User: The target is the Arabidopsis thaliana cytochrome b561, DM13 and DOMON domain-containing protein At5g54830.

Target sequence: SSLIGHESEFKMLQHQLRGVFTVVDDCSFRVSRFDMLSGSEVHWWGAMSSDFDNMTNDGFVISDQKLNQTFKNSSFIVRLLGNVTWDKLGVVSVWDLPTASDFGHVLLS

Starting antibody Fv, numbered sequentially along each chain: VH: QVQLQQSGPRLVRPSQTLSLTCAISGDSVSSNSAAWSWIRQSPSRGLEWLGYTYYRSKWYNDYAVSVKSRITVNPDTSRNQFTLQLNSVTPEDTALYYCARGRYYWGFDYWGQGTLVTVSS VL: QSALTQPASVSGSPGQSITISCTGTSSDVGGYNYVSWYQQHPDKAPKVLLYYVSNRPSGVSSRFSGSKSGNTASLTISGLQAEDQADYHCSSYTSSSTLVFGGGTKLTVL

In silico complex, binder last:
Amino acid sequence: SSLIGHESEFKMLQHQLRGVFTVVDDCSFRVSRFDMLSGSEVHWWGAMSSDFDNMTNDGFVISDQKLNQTFKNSSFIVRLLGNVTWDKLGVVSVWDLPTASDFGHVLLS
Amino acid sequence: QVQLQQSGPRLVRPSQTLSLTCAISGDSVSSNSAAWSWIRQSPSRGLEWLGYTYYRSKWYNDYAVSVKSRITVNPDTSRNQFTLQLNSVTPEDTALYYCARGRYYWGFDYWGQGTLVTVSS
Amino acid sequence: QSALTQPASVSGSPGQSITISCTGTSSDVGGYNYVSWYQQHPDKAPKVLLYYVSNRPSGVSSRFSGSKSGNTASLTISGLQAEDQADYHCSSYTSSSTLVFGGGTKLTVL
Repeated sequence: SSLIGHESEFKMLQHQLRGVFTVVDDCSFRVSRFDMLSGSEVHWWGAMSSDFDNMTNDGFVISDQKLNQTFKNSSFIVRLLGNVTWDKLGVVSVWDLPTASDFGHVLLS
Repeated sequence: QVQLQQSGPRLVRPSQTLSLTCAISGDSVSSNSAAWSWIRQSPSRGLEWLGYTYYRSKWYNDYAVSVKSRITVNPDTSRNQFTLQLNSVTPEDTALYYCARGRYYWGFDYWGQGTLVTVSS
Repeated sequence: QSALTQPASVSGSPGQSITISCTGTSSDVGGYNYVSWYQQHPDKAPKVLLYYVSNRPSGVSSRFSGSKSGNTASLTISGLQAEDQADYHCSSYTSSSTLVFGGGTKLTVL
């Protein structure tokens, strides 16, 4: 994918979310210097745009790696679910599913 | 236009179960952009969130710690409503009960009319 | 006992600005942007004035504004009018995945 090597910082919206997002390959990204206060059931979330209604209604889980803890200065690899490809994503969000809340996101285009 | 219409008894005896219903028009109880709450208000405690039900690929519930052992909030998709059941009530459960639509992110944007429930012998 | 602290009452004259505080902890107001404010007239249900700290729903006057610093959220009402006389409540999401309210503030317009 042409996104490999894409790097950007999460836009902080809530839960003190910080970190750097890097596309590593066709099926994974890296998160570095990641900070986040815990939520209820936090997922890696994808959608075509950052519009709240689009994220809420048409967004989807992009990894089975859940974020159900507080993170401080953490770095790790996140693997995309097998049917998720970079061409289906305009945004990657840290999303609290029960509250429909965007903790922060990166834009991929 | 979203409207919430409450129904249920106004007098409940101690140790019985308080049951209230909130009928929804203008939205769906299974809307993936909403959560459906019960909130009560008394002079001594002010507003107190009790719990909610909501649908995000499956049904979820969360309840306030103070009532968690006694409360159930259930959706009813066939009637487009949700209910409160609060078991083993005491006079301290006397309050004005509201249902409300809201997401924590957006707050509670629609409220029912309120039901004053008195718990006494 | 309320999880969030609000003054019991505030007062102001027509045309003035007043501010109502809502103080919590780093586990609620300080940690999350799920802070909302509600206006409640006697014998009526609360009505949302602000959500997400400072956002106004459609139909709410721009005289109502919100902010947050540290563990304290603030509601400011400018150009005070007689109809603003009401109770005002704040709420916040908590790290326990629950919602809590302040004790409420009675605003008197003199």

Reply: All structures and binding outcomes discussed here are computed predictions, not measurements.

User: What does VH G102A do in the first trial?

Reply: It is predicted to be highly advantageous and becomes the parent, the design that further substitutions build on. The starting antibody has no reliable placement on the target, whereas this variant finds one. Ala102 in CDR-H3 makes no lasting target contact, so the methyl group may act indirectly, perhaps by restricting the loop.

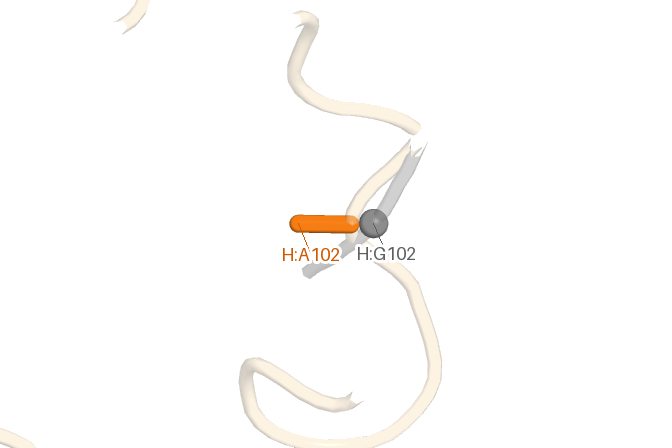
VH G102A has no target residue near enough to draw; close-ups show old side chains in gray, new ones in orange and target residues in blue. Here and below, any dashes link polar atoms that lie close in one sampled model; the discussion ignores those that don't recur across predictions.

User: What about VH Y52R/A102G with VL Y52H?

Reply: This is predicted to be severely damaging, so the parent stays. VL Tyr52 hydrogen-bonds to and lies against target His15 in the parent, while neither VH residue has a consistent contact. The variant cannot be placed reliably, and any of the three changes could contribute.

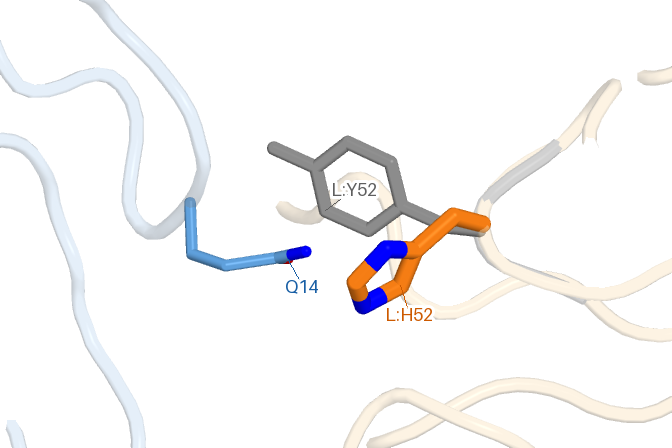
VL Y52H is shown with target Gln14.

User: And VH N32Q/Y105L with VL G31N?

Reply: The modelled interaction gets weaker, and the binding mode becomes uncertain. In the parent, VH Tyr105 rests against target Gln14 and hydrogen-bonds to it; the other two residues only graze the target. Leucine lacks tyrosine's ring and hydroxyl, a possible cause that this trial does not isolate.

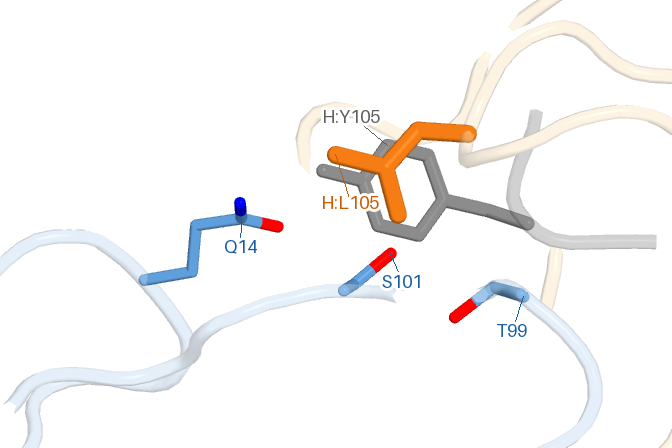
VH Y105L appears beside target Gln14, Thr99 and Ser101.

User: How does VH A102G/G107A with VL G31S fare?

Reply: It is predicted to be beneficial, and all three substitutions are carried forward. Neither VH position contacts the target steadily, and VL residue 31 goes from brushing target Ser38 to brushing Gln16 and Leu37. The antibody shifts, bringing VH Tyr52, Tyr54 and Tyr60 against target Pro98, Leu97 and Glu41, respectively, while VH Tyr105 and Trp106 lose hydrogen bonds. VH Ala107 may take over a loop-shaping role from Ala102.

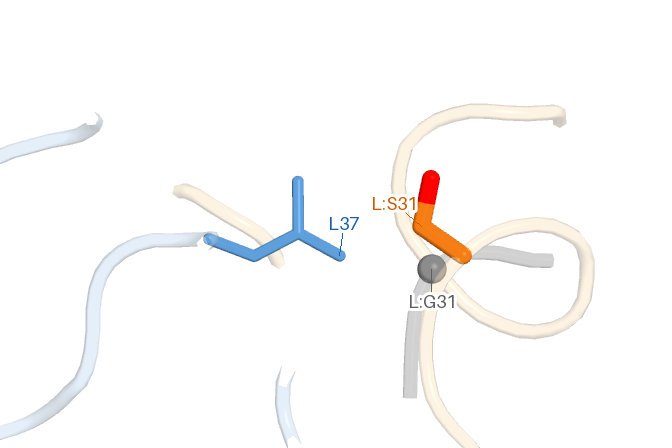
VL G31S is drawn with target Leu37.

User: What happens with VH Y105T alone?

Reply: It is computed to be strongly unfavorable. Threonine hydrogen-bonds to target Ser101 but gives up tyrosine's packing against Gln14. The antibody moves, breaking the bond from VH Asn32 to target Asn57 and the new VH Tyr52 and Tyr54 contacts. A larger side chain here may help hold the orientation.

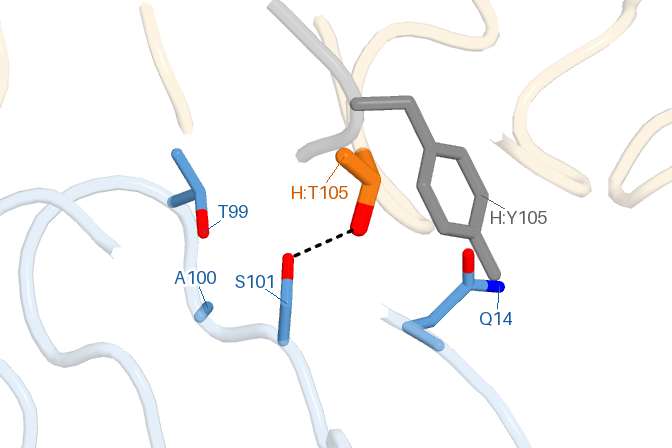
VH Y105T is shown among target Gln14, Thr99, Ala100 and Ser101.

User: What about VH S31R/A35V/Y104R?

Reply: The combination is predicted to be deleterious. VH residue 31 has no steady contact either way, Val35 presses on target Pro98 where alanine hardly reaches, and VH Arg104 lies against target Phe52 as tyrosine does. VH Tyr52 and Tyr105 lose packing, but VH Arg56 and Trp106 gain some, so the contacts offer no clear explanation.

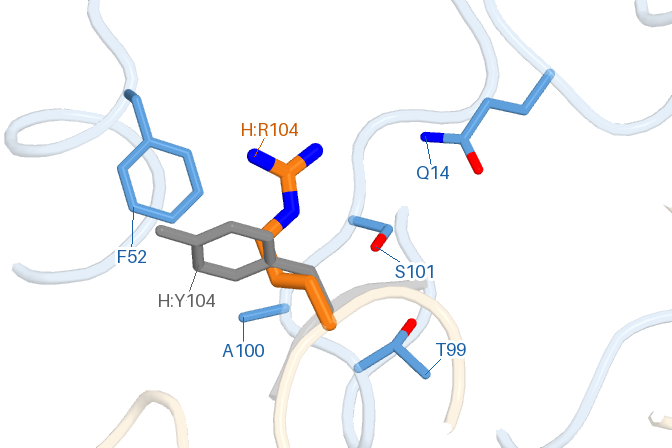
VH Y104R appears with target Gln14, Phe52 and Thr99 through Ser101.

User: And VH A35V with VL S97Q?

Reply: The modelled interaction gets slightly stronger, making this the parent. The bulkier valine again meets target Pro98, which gains VH Trp106 as a partner and loses VH Tyr52. VL Ser97 bonds to the backbone of target Gly39, whereas the longer glutamine bonds to target Ser38 and rests against Ser40. Both changes suit their surroundings, nonpolar against proline and polar against serines, but neither earns the credit alone.

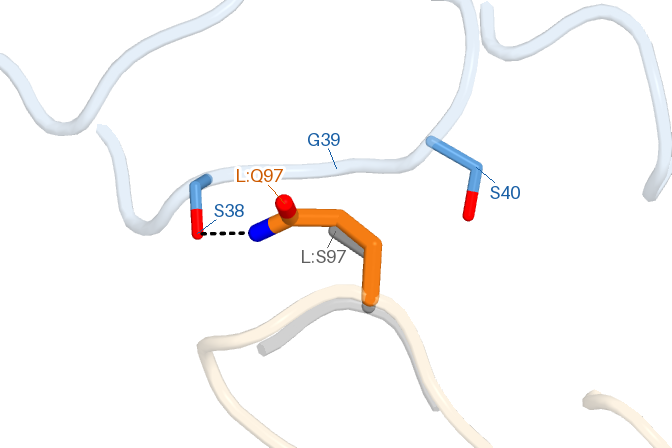
VL S97Q is shown beside target Ser38, Gly39 and Ser40.

User: What does VH V35A/Y104H with VL Q97N do?

Reply: It is predicted to be highly deleterious, leaving no dependable binding mode. Three side chains shrink together: those meeting target Pro98, Phe52 and the Ser38 to Ser40 loop. Reduced reach at several sites is a plausible reason.

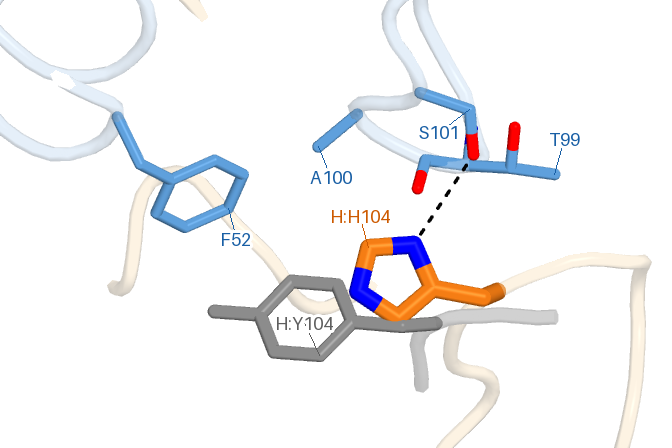
VH Y104H is drawn with target Phe52 and Thr99 through Ser101.

User: How about VL S31N by itself?

Reply: This substitution is computed to be unfavorable. Asparagine, like serine, only skims target Gln16 and Leu37, and VH Tyr52 and VL Tyr34 even gain packing. The contacts do not explain the result.

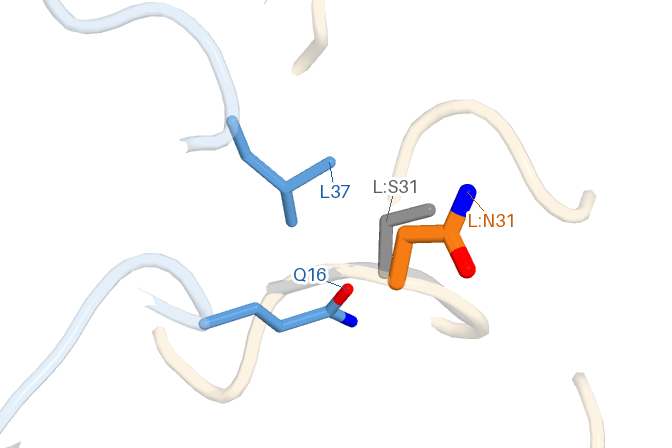
VL S31N appears with target Gln16 and Leu37.

User: And VH Y104R by itself?

Reply: It is predicted to be neutral, so the parent keeps tyrosine. Either side chain lies against target Phe52, suggesting that arginine's long chain and flat tip can stand in for a ring. Elsewhere, VL Gln97 gains a bond to the target Gly39 backbone, while VL Tyr32 loses its bonds to target Ser38.

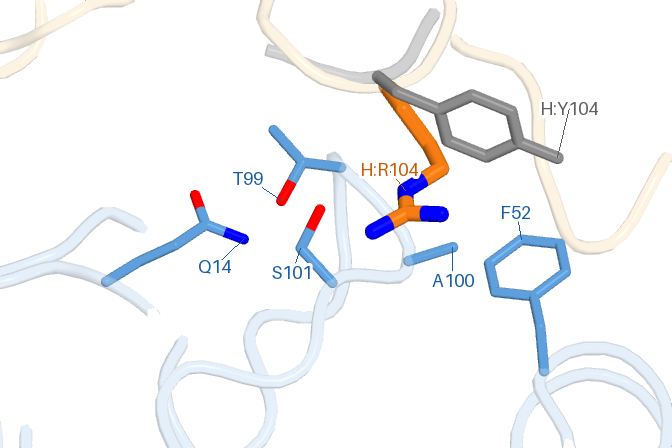
VH Y104R is shown near target Gln14, Phe52 and Thr99 through Ser101.

User: What comes of VH Y54V/Y104G?

Reply: The modelled interaction gets weaker. VH Tyr54 covers target Leu97 and Pro98, whereas valine scarcely reaches Pro98. VH Gly104 bonds to target Ser101 through its backbone but has no side chain to offer Phe52. The antibody shifts, and VH Asn32 and Arg56 lose hydrogen bonds. Removing two rings from nonpolar patches probably outweighs the contacts gained.

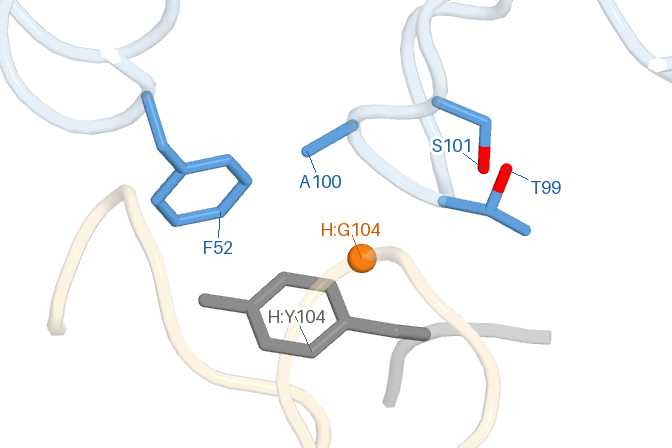
VH Y104G is drawn beside target Phe52 and Thr99 through Ser101.

User: What about VH V35A/Y104R with VL S31D?

Reply: This set is predicted to be very damaging, and the antibody has no convincing placement. Since Y104R alone is tolerated, suspicion falls on trimming valine beside target Pro98, adding a negative charge near target Gln16 and Leu37, or the combination.

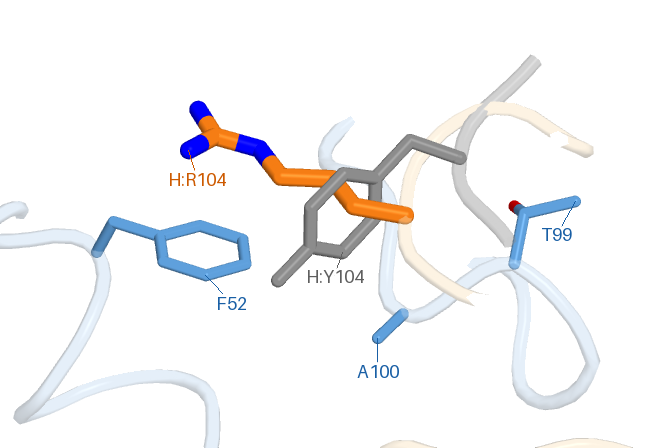
VH Y104R appears with target Phe52, Thr99 and Ala100.

User: How does VH S33T/Y104R with VL R56Q fare?

Reply: It is predicted to be advantageous and becomes the parent. VH Arg104 keeps the contact with target Phe52 and adds a hydrogen bond to Ser101. VH Thr33 lightly touches target Phe52, Thr56 and Ala100, where serine brushes only Ala100. VL residue 56 has no consistent contact before or after. Arginine alone is neutral, so the gain appears to need at least one of its companions.

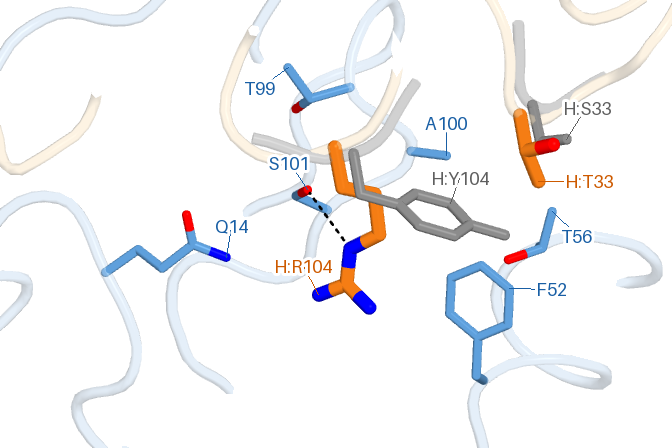
VH S33T/Y104R is shown with target Gln14, Phe52, Thr56 and Thr99 through Ser101.

User: And VH Y105H with VL S31N?

Reply: The pair is predicted to be tolerated, with no real gain, so the parent stands. VH Tyr105 now only grazes target Gln14, and histidine grazes Gln14 and Thr99. VL Asn31 turns serine's faint contact with target Gln16 into a hydrogen bond through its own backbone, while VH Arg104 loses its bond to target Ser101. These changes may offset each other.

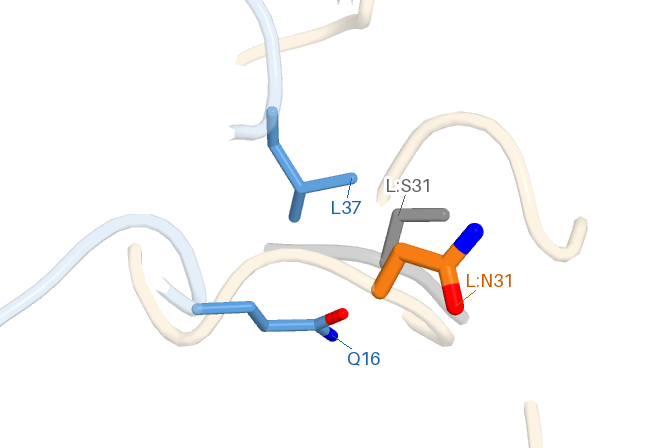
VL S31N is drawn near target Gln16 and Leu37.

User: What does VH R56W with VL Y32Q do?

Reply: The modelled interaction gets much weaker, with no trustworthy binding mode. In the parent, VH Arg56 lies along target Leu97 and Pro98 and hydrogen-bonds to their backbone. VL Tyr32 sits against target His15 and Leu37 and bonds to Ser38. Tryptophan has fewer hydrogen-bond donors than arginine and glutamine has no ring, so either change could remove an anchor.

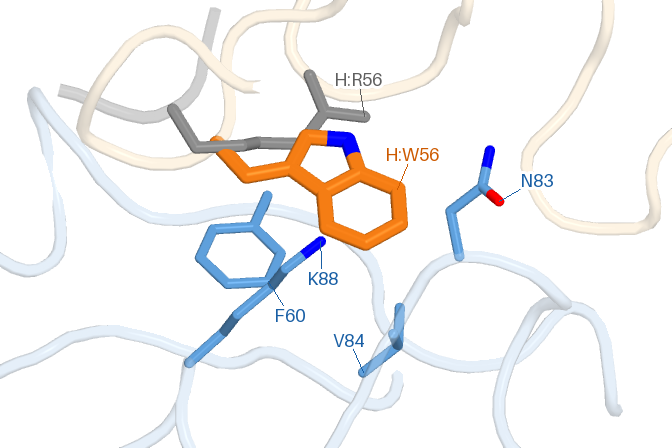
VH R56W is shown with target Phe60, Asn83, Val84 and Lys88, with the old binder overlaid on the new pose.

User: Which design is best overall?

Reply: It carries VH S33T/A35V/Y104R/G107A and VL G31S/R56Q/S97Q. It is computed to be far more favorable than the start, with moderate confidence in its interface.

Its sequence is: VH: QVQLQQSGPRLVRPSQTLSLTCAISGDSVSSNTAVWSWIRQSPSRGLEWLGYTYYRSKWYNDYAVSVKSRITVNPDTSRNQFTLQLNSVTPEDTALYYCARGRRYWAFDYWGQGTLVTVSS VL: QSALTQPASVSGSPGQSITISCTGTSSDVGSYNYVSWYQQHPDKAPKVLLYYVSNQPSGVSSRFSGSKSGNTASLTISGLQAEDQADYHCSSYTSSQTLVFGGGTKLTVL

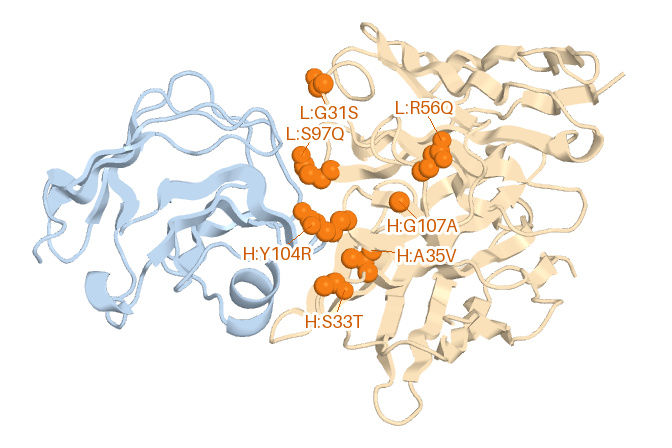
The whole final complex shows the target in pale blue, the binder in pale orange and side chains differing from the start as orange spheres.

User: What does this target want from a binder?

Reply: The predictions favor nonpolar and aromatic side chains around target Leu97 to Thr99, supplied by VH Val35, Tyr52, Tyr54, Tyr60 and Trp106, with VH Arg56 donating hydrogen bonds to the backbone. Target Phe52 suits a large partner at VH 104, either tyrosine or arginine, and target Asn57 pairs with the amide of VH Asn32.

Along target Gln14, His15 and Leu37 to Ser40, they favor rings and hydrogen-bonding groups: VL Tyr32, Tyr34, Tyr93 and Gln97, plus the backbone of VL Ser95. Alanine at VH 102 or 107 appears to help indirectly.

They disfavor threonine at VH 105 and, as a lone change, asparagine at VL 31. Shrinking several contacting side chains, or replacing VH Arg56 and VL Tyr32 together, also fares poorly, though those trials do not single out one position.